# Building a minibinder around a loop leucine of Flowering locus T1

A leucine sits on a surface loop of Flowering locus T1, a flowering-plant protein, with acidic residues on one side and an arginine on the other. The starting design, a minibinder of 67 residues, gathers its three helices around this greasy side chain.

Target sequence: MSRLDPLIVSGVIGDVLDSFTRSIDFSVVYNNRVQVYNGCGLRPSQIVNQPRVDIGGDDLRTFYTMVMVDPDAPTPSNPNLREYLHWLVTDIPATTGANFGNEIIRYESPRPSLGIHRYIFVLFQQLDREVVNAPDIIDSRQNFNTRDFARFHNLNSPVAAVYFNCNREGGTGGRHL

Starting binder: SRAERRRENEYTARQILKYYRFLRAQGVSLEETKEQVREFFRERGLLGRADNREILRLILEMLDEDD

Folding the sequences together gives this model.
């Protein structure tokens, strides 16, 4: 990967993922008009509803798992809930999107209280159709480990990822950092 | 094997069908739903592969059976 790769520069590679090769088209669009691209900034009001997700490929029998995580929870300066799991969808057929998969953890809109948080969508190719059974994880979104999750379920390296930045919606004077 | 491939196509058809069954539950007519499935396959260029054509047929048949 290039040293100018946004995933490296942002620390997403390192904090959440190991280096990987992007091998499939992966699109995340909020409100049918706001395309997520690496490093973009979105306000909490723009991300209340789950986004449309589209996955490339040409073989409907290839299945994918997608996770959405926040490694900066509860705050970037003290991220002791790293990672917070916001969305988990499995068995998504290639050429389709999240609406076609099995939602294991429902979308929870980001509501950061302090600091700028990274919100990362990570896509994994599944070796076969499989059900991710995580009853204990379903009861807690905190301290999710994307690497360990992928290893446990034999998902290998990611095939795509994209992230955006979000901070608390501005109110009375932009206290932040 | 051919039998294994057919089972895989059926599973895939059921995964895709879940979304279209949701549309049916929201009141979209059978004929409109079937046309949306056909359009989905056309727009994405899926009809060049035999397995995808079989998956399409299975979805349409399952929608008919639901009625």
């Amino acid at each position: 990967m290039s040293r100018l790769d946004p995933l490296i520069v942002s620390g997403v590679i390192g904090d959440v993922l190991d280096s990987f090769t992007r091998s499939i088209d992966f699109s995340v669009v909020y409100n049918n008009r706001v395309q997520v691209y690496n490093g973009c900034g979105l306000r909490p009001s723009q991300i209340v509803n789950q986004p449309r997700v589209d996955i490339g490929g040409d073989d409907l029998r290839t299945f994918y798992t997608m996770v959405m995580v926040d490694p900066d929870a509860p705050t970037p300066s003290n991220p002791n809930l790293r990672e917070y799991l916001h969305w988990l969808v499995t068995d998504i057929p290639a050429t389709t999107g999240a609406n076609f998969g099995n939602e294991i953890i429902r979308y929870e809109s980001p509501r950061p209280s302090l600091g700028i948080h990274r919100y990362i969508f990570v896509l994994f190719q599944q070796l076969d159709r499989e059900v991710v059974n995580a009853p204990d994880i379903i009861d807690s979104r905190q301290n999710f480990n994307t690497r360990d999750f992928a290893r446990f379920h034999n998902l290998n390296s990611p095939v795509a990822a994209v992230y955006f930045n979000c901070n608390r919606e501005g109110g009375t004077g932009g206290r932040h950092l | 094997s051919r039998a294994e491939r057919r089972r895989e196509n059926e599973y895939t058809a059921r995964q895709i069908l879940k979304y279209y069954r949701f549309l049916r539950a929201q009141g979209v007519s059978l004929e409109e739903t079937k046309e949306q499935v056909r359009e989905f396959f056309r727009e994405r260029g899926l009809l060049g592969r035999a397995d995808n054509r079989e998956i399409l047929r299975l979805i349409l048949e399952m929608l008919d059976e639901d009625d």

Every structure and outcome here comes from computation, and none has been measured. Each trial makes one or two swaps in the template, meaning the best design so far, and is judged against it.

The leucine is the target's Leu60. Nearby, the target's Phe63 and Phe100 offer more nonpolar surface, while its Asp54, Asp58, Asp59 and Arg61 supply charge.

## Helix 1 and the neighbours of the target's Arg61

Trial 1 changes the binder's lysine 18 to serine, which is expected to hurt. Lys18 reaches from helix 1 to hydrogen-bond with the target's Asn102, and with serine there, the binder has no reliable predicted position. Serine is probably too short to span the gap.

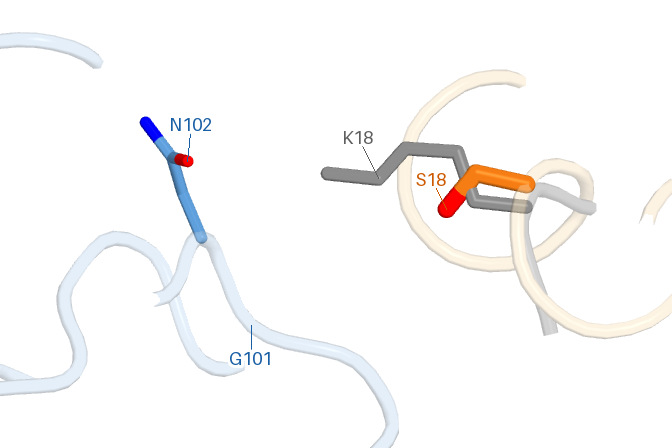
Lysine 18 to serine, with the old side chain in gray, the new one in orange, and the target's Gly101 and Asn102 in blue. Throughout, dashed lines are the polar contacts of just the one model drawn; some don't hold up in repeat predictions, and the text doesn't count them.

Trial 2 pairs asparagine 9 to tryptophan with aspartate 51 to glutamate, and the pair is predicted to be harmless. On helix 1, Trp9 lies against the target's Arg61, which Asn9 only grazes. On helix 3, Glu51 still touches that arginine but lacks Asp51's salt bridge. The gain and loss may cancel, and the template stays as it is.

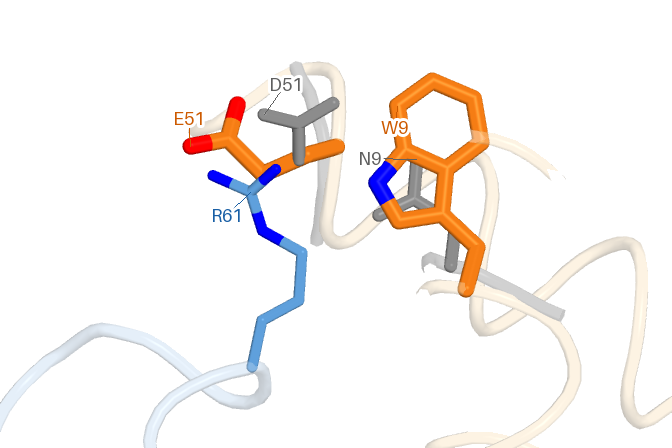
Asparagine 9 to tryptophan and aspartate 51 to glutamate, beside the target's Arg61.

In trial 3, isoleucine 16 to tryptophan and tyrosine 19 to valine are together expected to hurt badly. In the template, Ile16 rests against the target's Leu60 and Phe100, and Tyr19 against its Asn99 and Phe100. The variant cannot be placed with confidence. Tryptophan may crowd this stretch of helix 1, or valine may leave a gap.

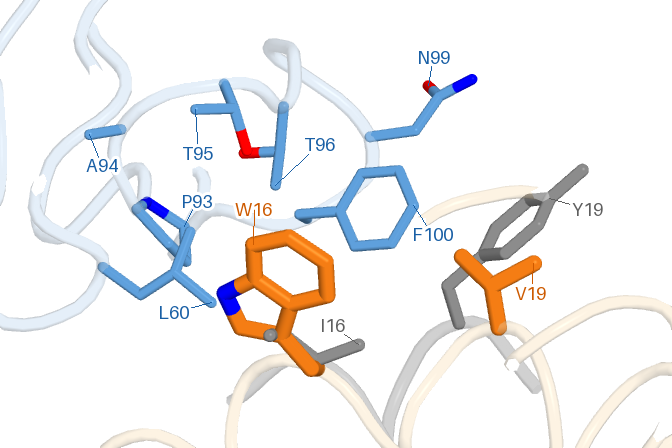
Isoleucine 16 to tryptophan and tyrosine 19 to valine, with target residues including Leu60, Asn99 and Phe100.

Trial 4, aspartate 51 to alanine, is predicted to be harmful. Alanine removes the carboxylate that pairs with the target's Arg61, and the binding arrangement becomes uncertain. Since glutamate is tolerated in trial 2 without that salt bridge, nearby negative charge or simple contact may be enough, although Trp9 could be compensating there.

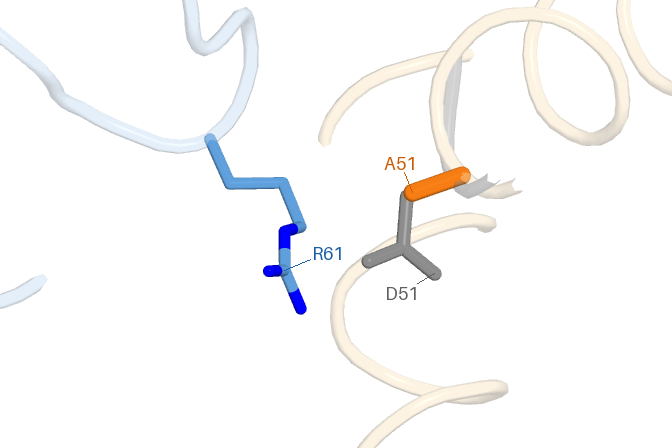
Aspartate 51 to alanine near the target's Arg61, with the variant overlaid on the template's pose.

Trial 5 combines arginine 5 to tryptophan with isoleucine 16 to arginine, and is predicted to be very harmful. Losing Arg5 removes a positive charge close to the target's Arg61, yet no dependable complex emerges. A likely cause is Arg16, which brings charge to the nonpolar spot by the target's Leu60 and Phe100, though neither swap is tested alone.

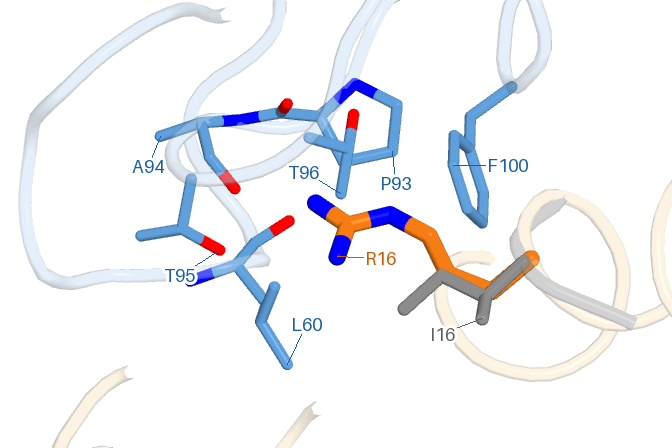
Isoleucine 16 to arginine, overlaid on the template's pose near the target's Leu60, Pro93 and Phe100.

## Facing the target from Thr95 to Asn102

Trial 6 changes phenylalanine 40 to leucine and is expected to help. On helix 2, Phe40 touches the target's Thr96 and Phe100, whereas Leu40 keeps only Phe100. Meanwhile the binder's Gln15 settles against the target's Phe63 and Pro93, and the binder's Tyr11 gains a hydrogen bond to the target's Glu130. The smaller side chain may let helix 1 seat better. Leu40 joins the template.

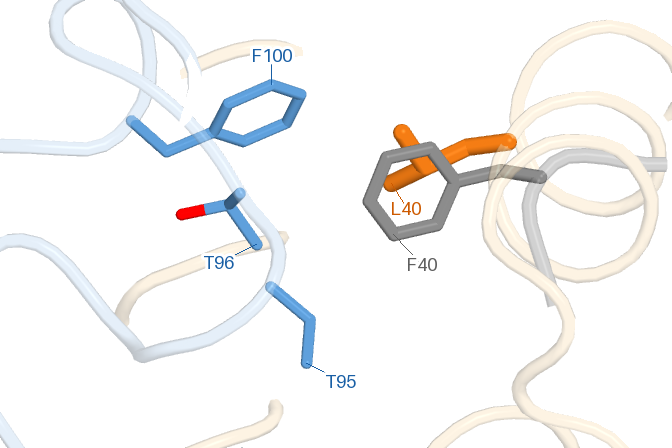
Phenylalanine 40 to leucine, facing the target's Thr95, Thr96 and Phe100.

Trial 7 makes two swaps, arginine 44 to lysine and isoleucine 55 to leucine, with a predicted neutral effect. On helix 2, Lys44 keeps a hydrogen bond to the backbone of the target's Thr95 but loses arginine's salt bridge to the target's Asp54. On helix 3, Leu55 meets the target's Leu60 as isoleucine does. New hydrogen bonds to the target's Arg61 may offset the losses. Neither swap is kept.

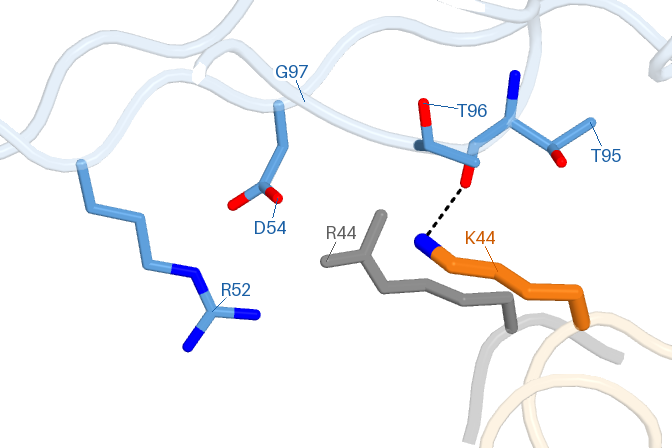
Arginine 44 to lysine, near the target's Arg52, Asp54, Thr95 and Thr96.

In trial 8, lysine 18 to arginine is expected to hurt. Both side chains hydrogen-bond to the target's Asn102, so the contacts do not explain the difference.

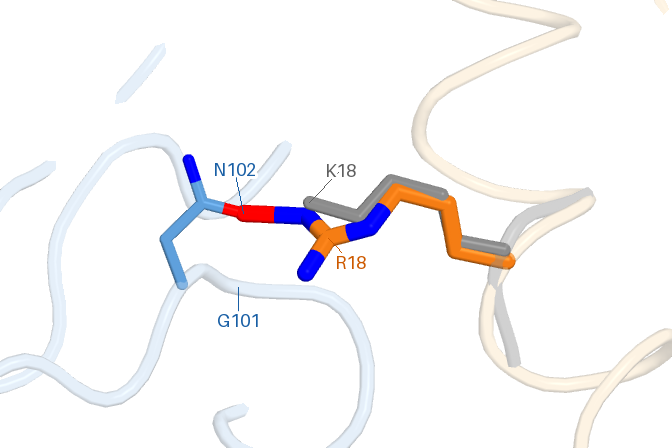
Lysine 18 to arginine, beside the target's Gly101 and Asn102.

Trial 9 brings glutamine 26 to glutamate and leucine 40 to tyrosine, a combination predicted to be very harmful. Position 26 makes no lasting contact in either form. Tyr40 touches the target's Phe100 and bonds to its Thr95 backbone, but the helix 1 contacts gained in trial 6 disappear. This fits the idea that a ring at position 40 seats the binder less well, though Glu26 could contribute.

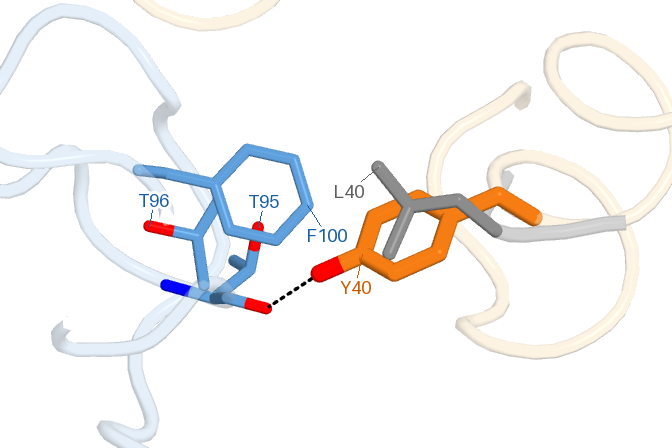
Leucine 40 to tyrosine, with the target's Thr95, Thr96 and Phe100.

## The polar rim and beyond

In trial 10, phenylalanine 22 to arginine and arginine 49 to lysine are together predicted to be helpful. Phe22 has no regular partner on the target, while Arg22 reaches from helix 1 to the backbone of the target's Asn99. In the binder's loop, Lys49 keeps a hydrogen bond to the backbone of the target's Asp58, loses the salt bridge to it, and no longer puts like charge close to the target's Arg61. Either swap could be responsible, and both enter the template.

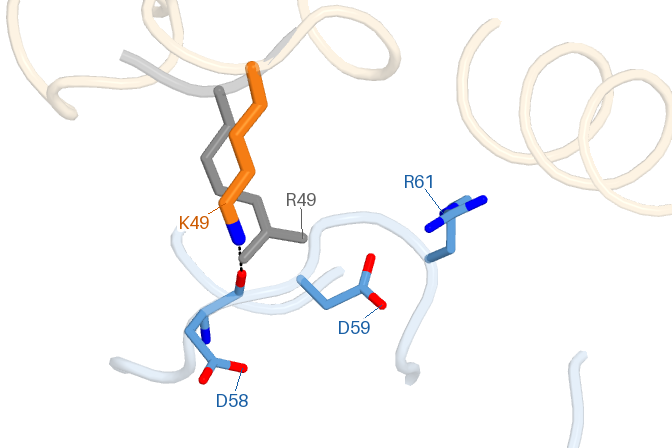
Arginine 49 to lysine, near the target's Asp58, Asp59 and Arg61.

Trial 11 changes asparagine 9 to methionine and arginine 44 to aspartate, which is expected to hurt greatly. Asn9 hardly meets the target, but Arg44 pairs with the target's Asp54 and bonds to its Thr95 and Thr96 backbone. The variant finds no convincing fit. Repulsion between the two aspartates is a plausible cause, given that lysine is tolerated here, but Met9 cannot be excluded.

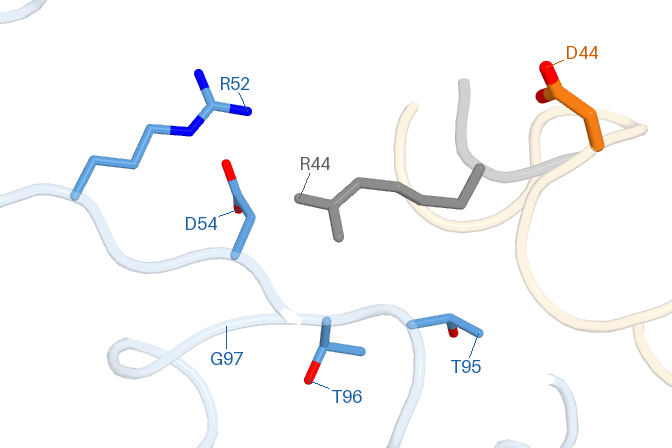
Arginine 44 to aspartate, overlaid on the template's pose by the target's Arg52, Asp54, Thr95 and Thr96.

Trial 12, glutamate 32 to serine, is predicted to be harmless. Neither side chain at this helix 2 position engages the target steadily, which probably explains the indifference. The template keeps Glu32.

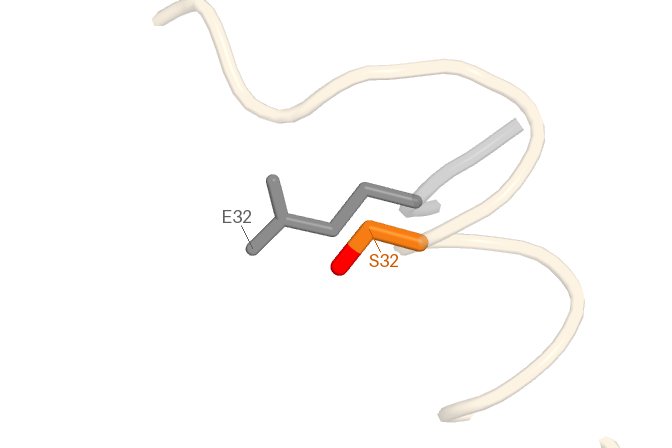
Glutamate 32 to serine, with no target residue near enough to draw.

## Around the target's Leu60

Trial 13 turns threonine 12 to valine and is expected to make little difference. Thr12 leans on the target's Leu60. The similarly sized valine also touches the target's Arg61 and Phe63, but the binder's Gln15 loses its own contact with that phenylalanine. It looks like an even trade, and Thr12 stays.

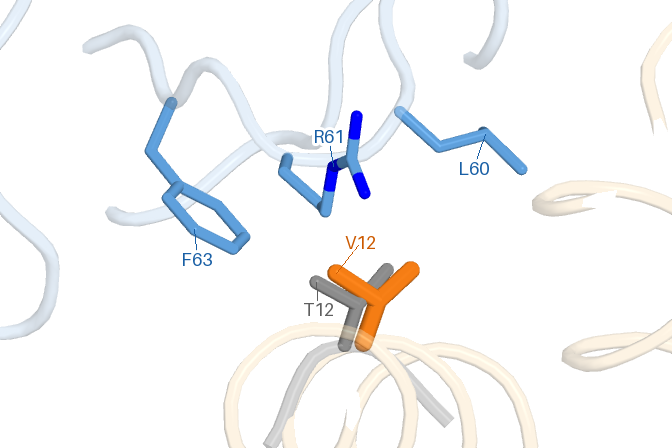
Threonine 12 to valine, with the target's Leu60, Arg61 and Phe63.

In trial 14, leucine 46 to alanine is predicted to be helpful. Leu46, in the binder's loop, touches the target's Leu60 and Thr95, and alanine gives up both. However, the binder's Asn52 gains hydrogen bonds to the target's backbone at Asp58 and Leu60, and the binder's Lys49 comes to rest on that aspartate. Less bulk may let these neighbours fit more closely. Ala46 is carried forward.

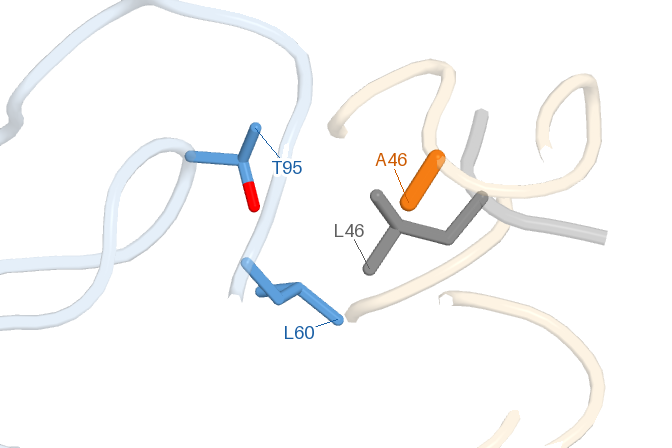
Leucine 46 to alanine, near the target's Leu60 and Thr95.

Trial 15 couples threonine 12 to tryptophan with asparagine 52 to methionine, and is expected to hurt severely. The binder adopts a different pose in which both positions leave the target's Leu60. Trp12 lands by the target's Asp54, Thr96 and Phe100, and Met52 by its Asn99 and Phe100. Added bulk, lost backbone hydrogen bonds or both could drive the move.

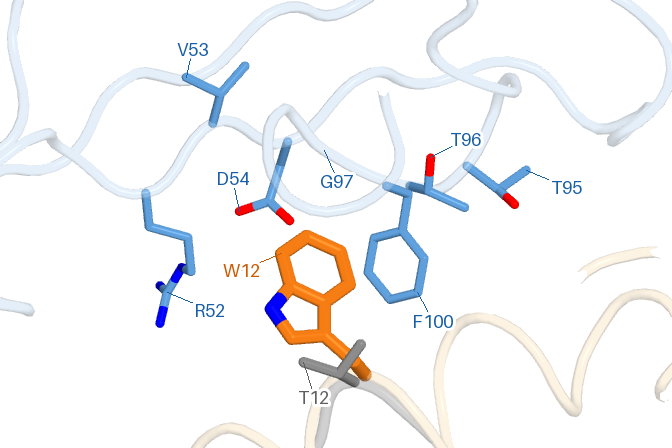
Threonine 12 to tryptophan, with the old binder overlaid on the new pose near the target's Arg52, Asp54, Thr96 and Phe100.

Trial 16, isoleucine 55 to phenylalanine, is predicted to be very harmful. The ring keeps contact with the target's Leu60 and extends to its Arg61. But the binder's Glu8 loses its salt bridge to that arginine, and the binder's Thr12 parts from the target's Phe63. A spot that accepts isoleucine or leucine may be too tight for a ring.

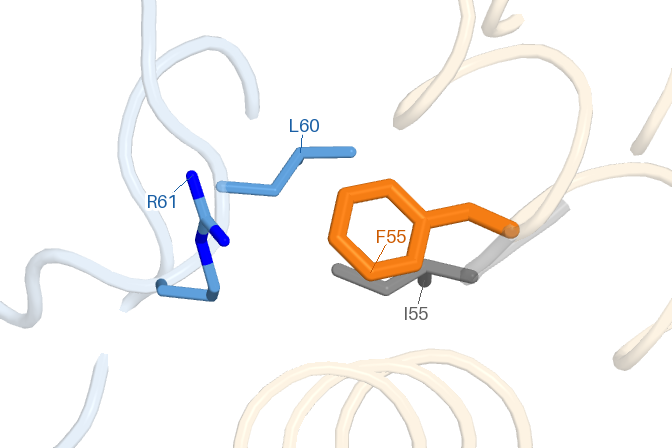
Isoleucine 55 to phenylalanine, beside the target's Leu60 and Arg61.

Trial 17 changes asparagine 52 to valine, which is expected to hurt a great deal. Asn52 touches the target's Leu60 and hydrogen-bonds to that loop's backbone. Valine's side chain cannot form such bonds and holds no stable contact, and the binder shifts to another pose. The amide probably helps fix the binder's orientation.

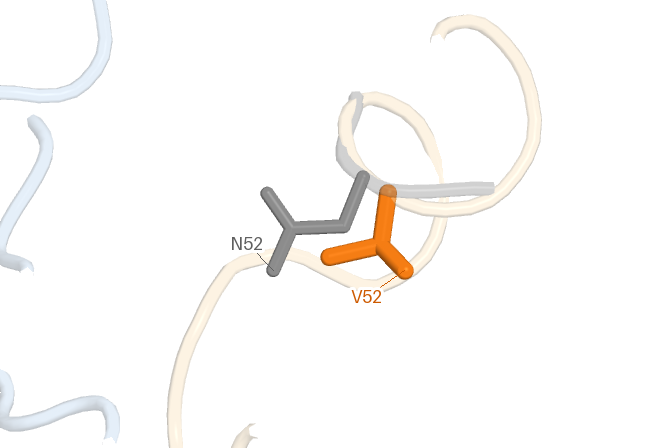
Asparagine 52 to valine, with the old binder overlaid on the new pose and no target residue near enough to draw.

## What this target wants

The best design is the template from trial 14, carrying Arg22, Leu40, Ala46 and Lys49. Its interface is modelled with confidence and predicted to be far better than the starting one.

Final binder: SRAERRRENEYTARQILKYYRRLRAQGVSLEETKEQVRELFRERGALGKADNREILRLILEMLDEDD

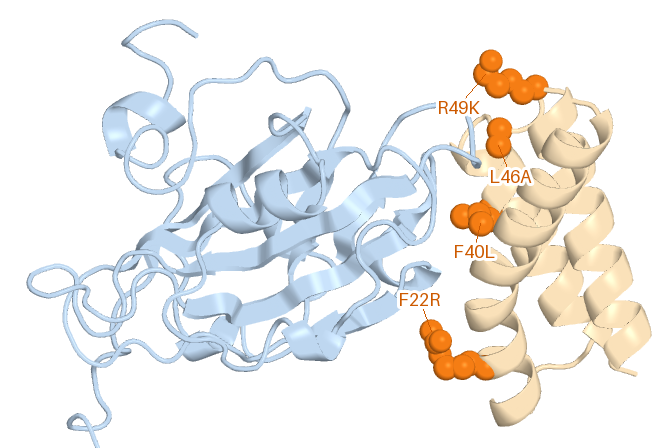
The final complex, with the target in pale blue, the binder in pale orange and the changed side chains as orange spheres.

The predictions favor nonpolar cover for the target's Leu60 and Phe100, supplied by the binder's Ile16, Leu40 and Ile55 alongside Tyr19, Tyr20 and Phe41. Leucine is preferred to phenylalanine at binder position 40, threonine or valine suits 12, and alanine beats leucine at 46 despite touching less.

Around that core, they favor asparagine at binder position 52 for the target's loop backbone, lysine at 18 for its Asn102, an acidic residue at 51 by its Arg61, and probably a positive one at 44 near its Asp54. The binder's Arg22 and Lys49 are supported only as a pair, and Arg22's hydrogen bond does not persist in the final model.

The predictions argue against valine at binder position 52 and phenylalanine at 55. Less certainly, because these swaps come in pairs, they also discourage tryptophan at 12 or 16, arginine at 16, valine at 19, tyrosine at 40, aspartate at 44 and methionine at 52.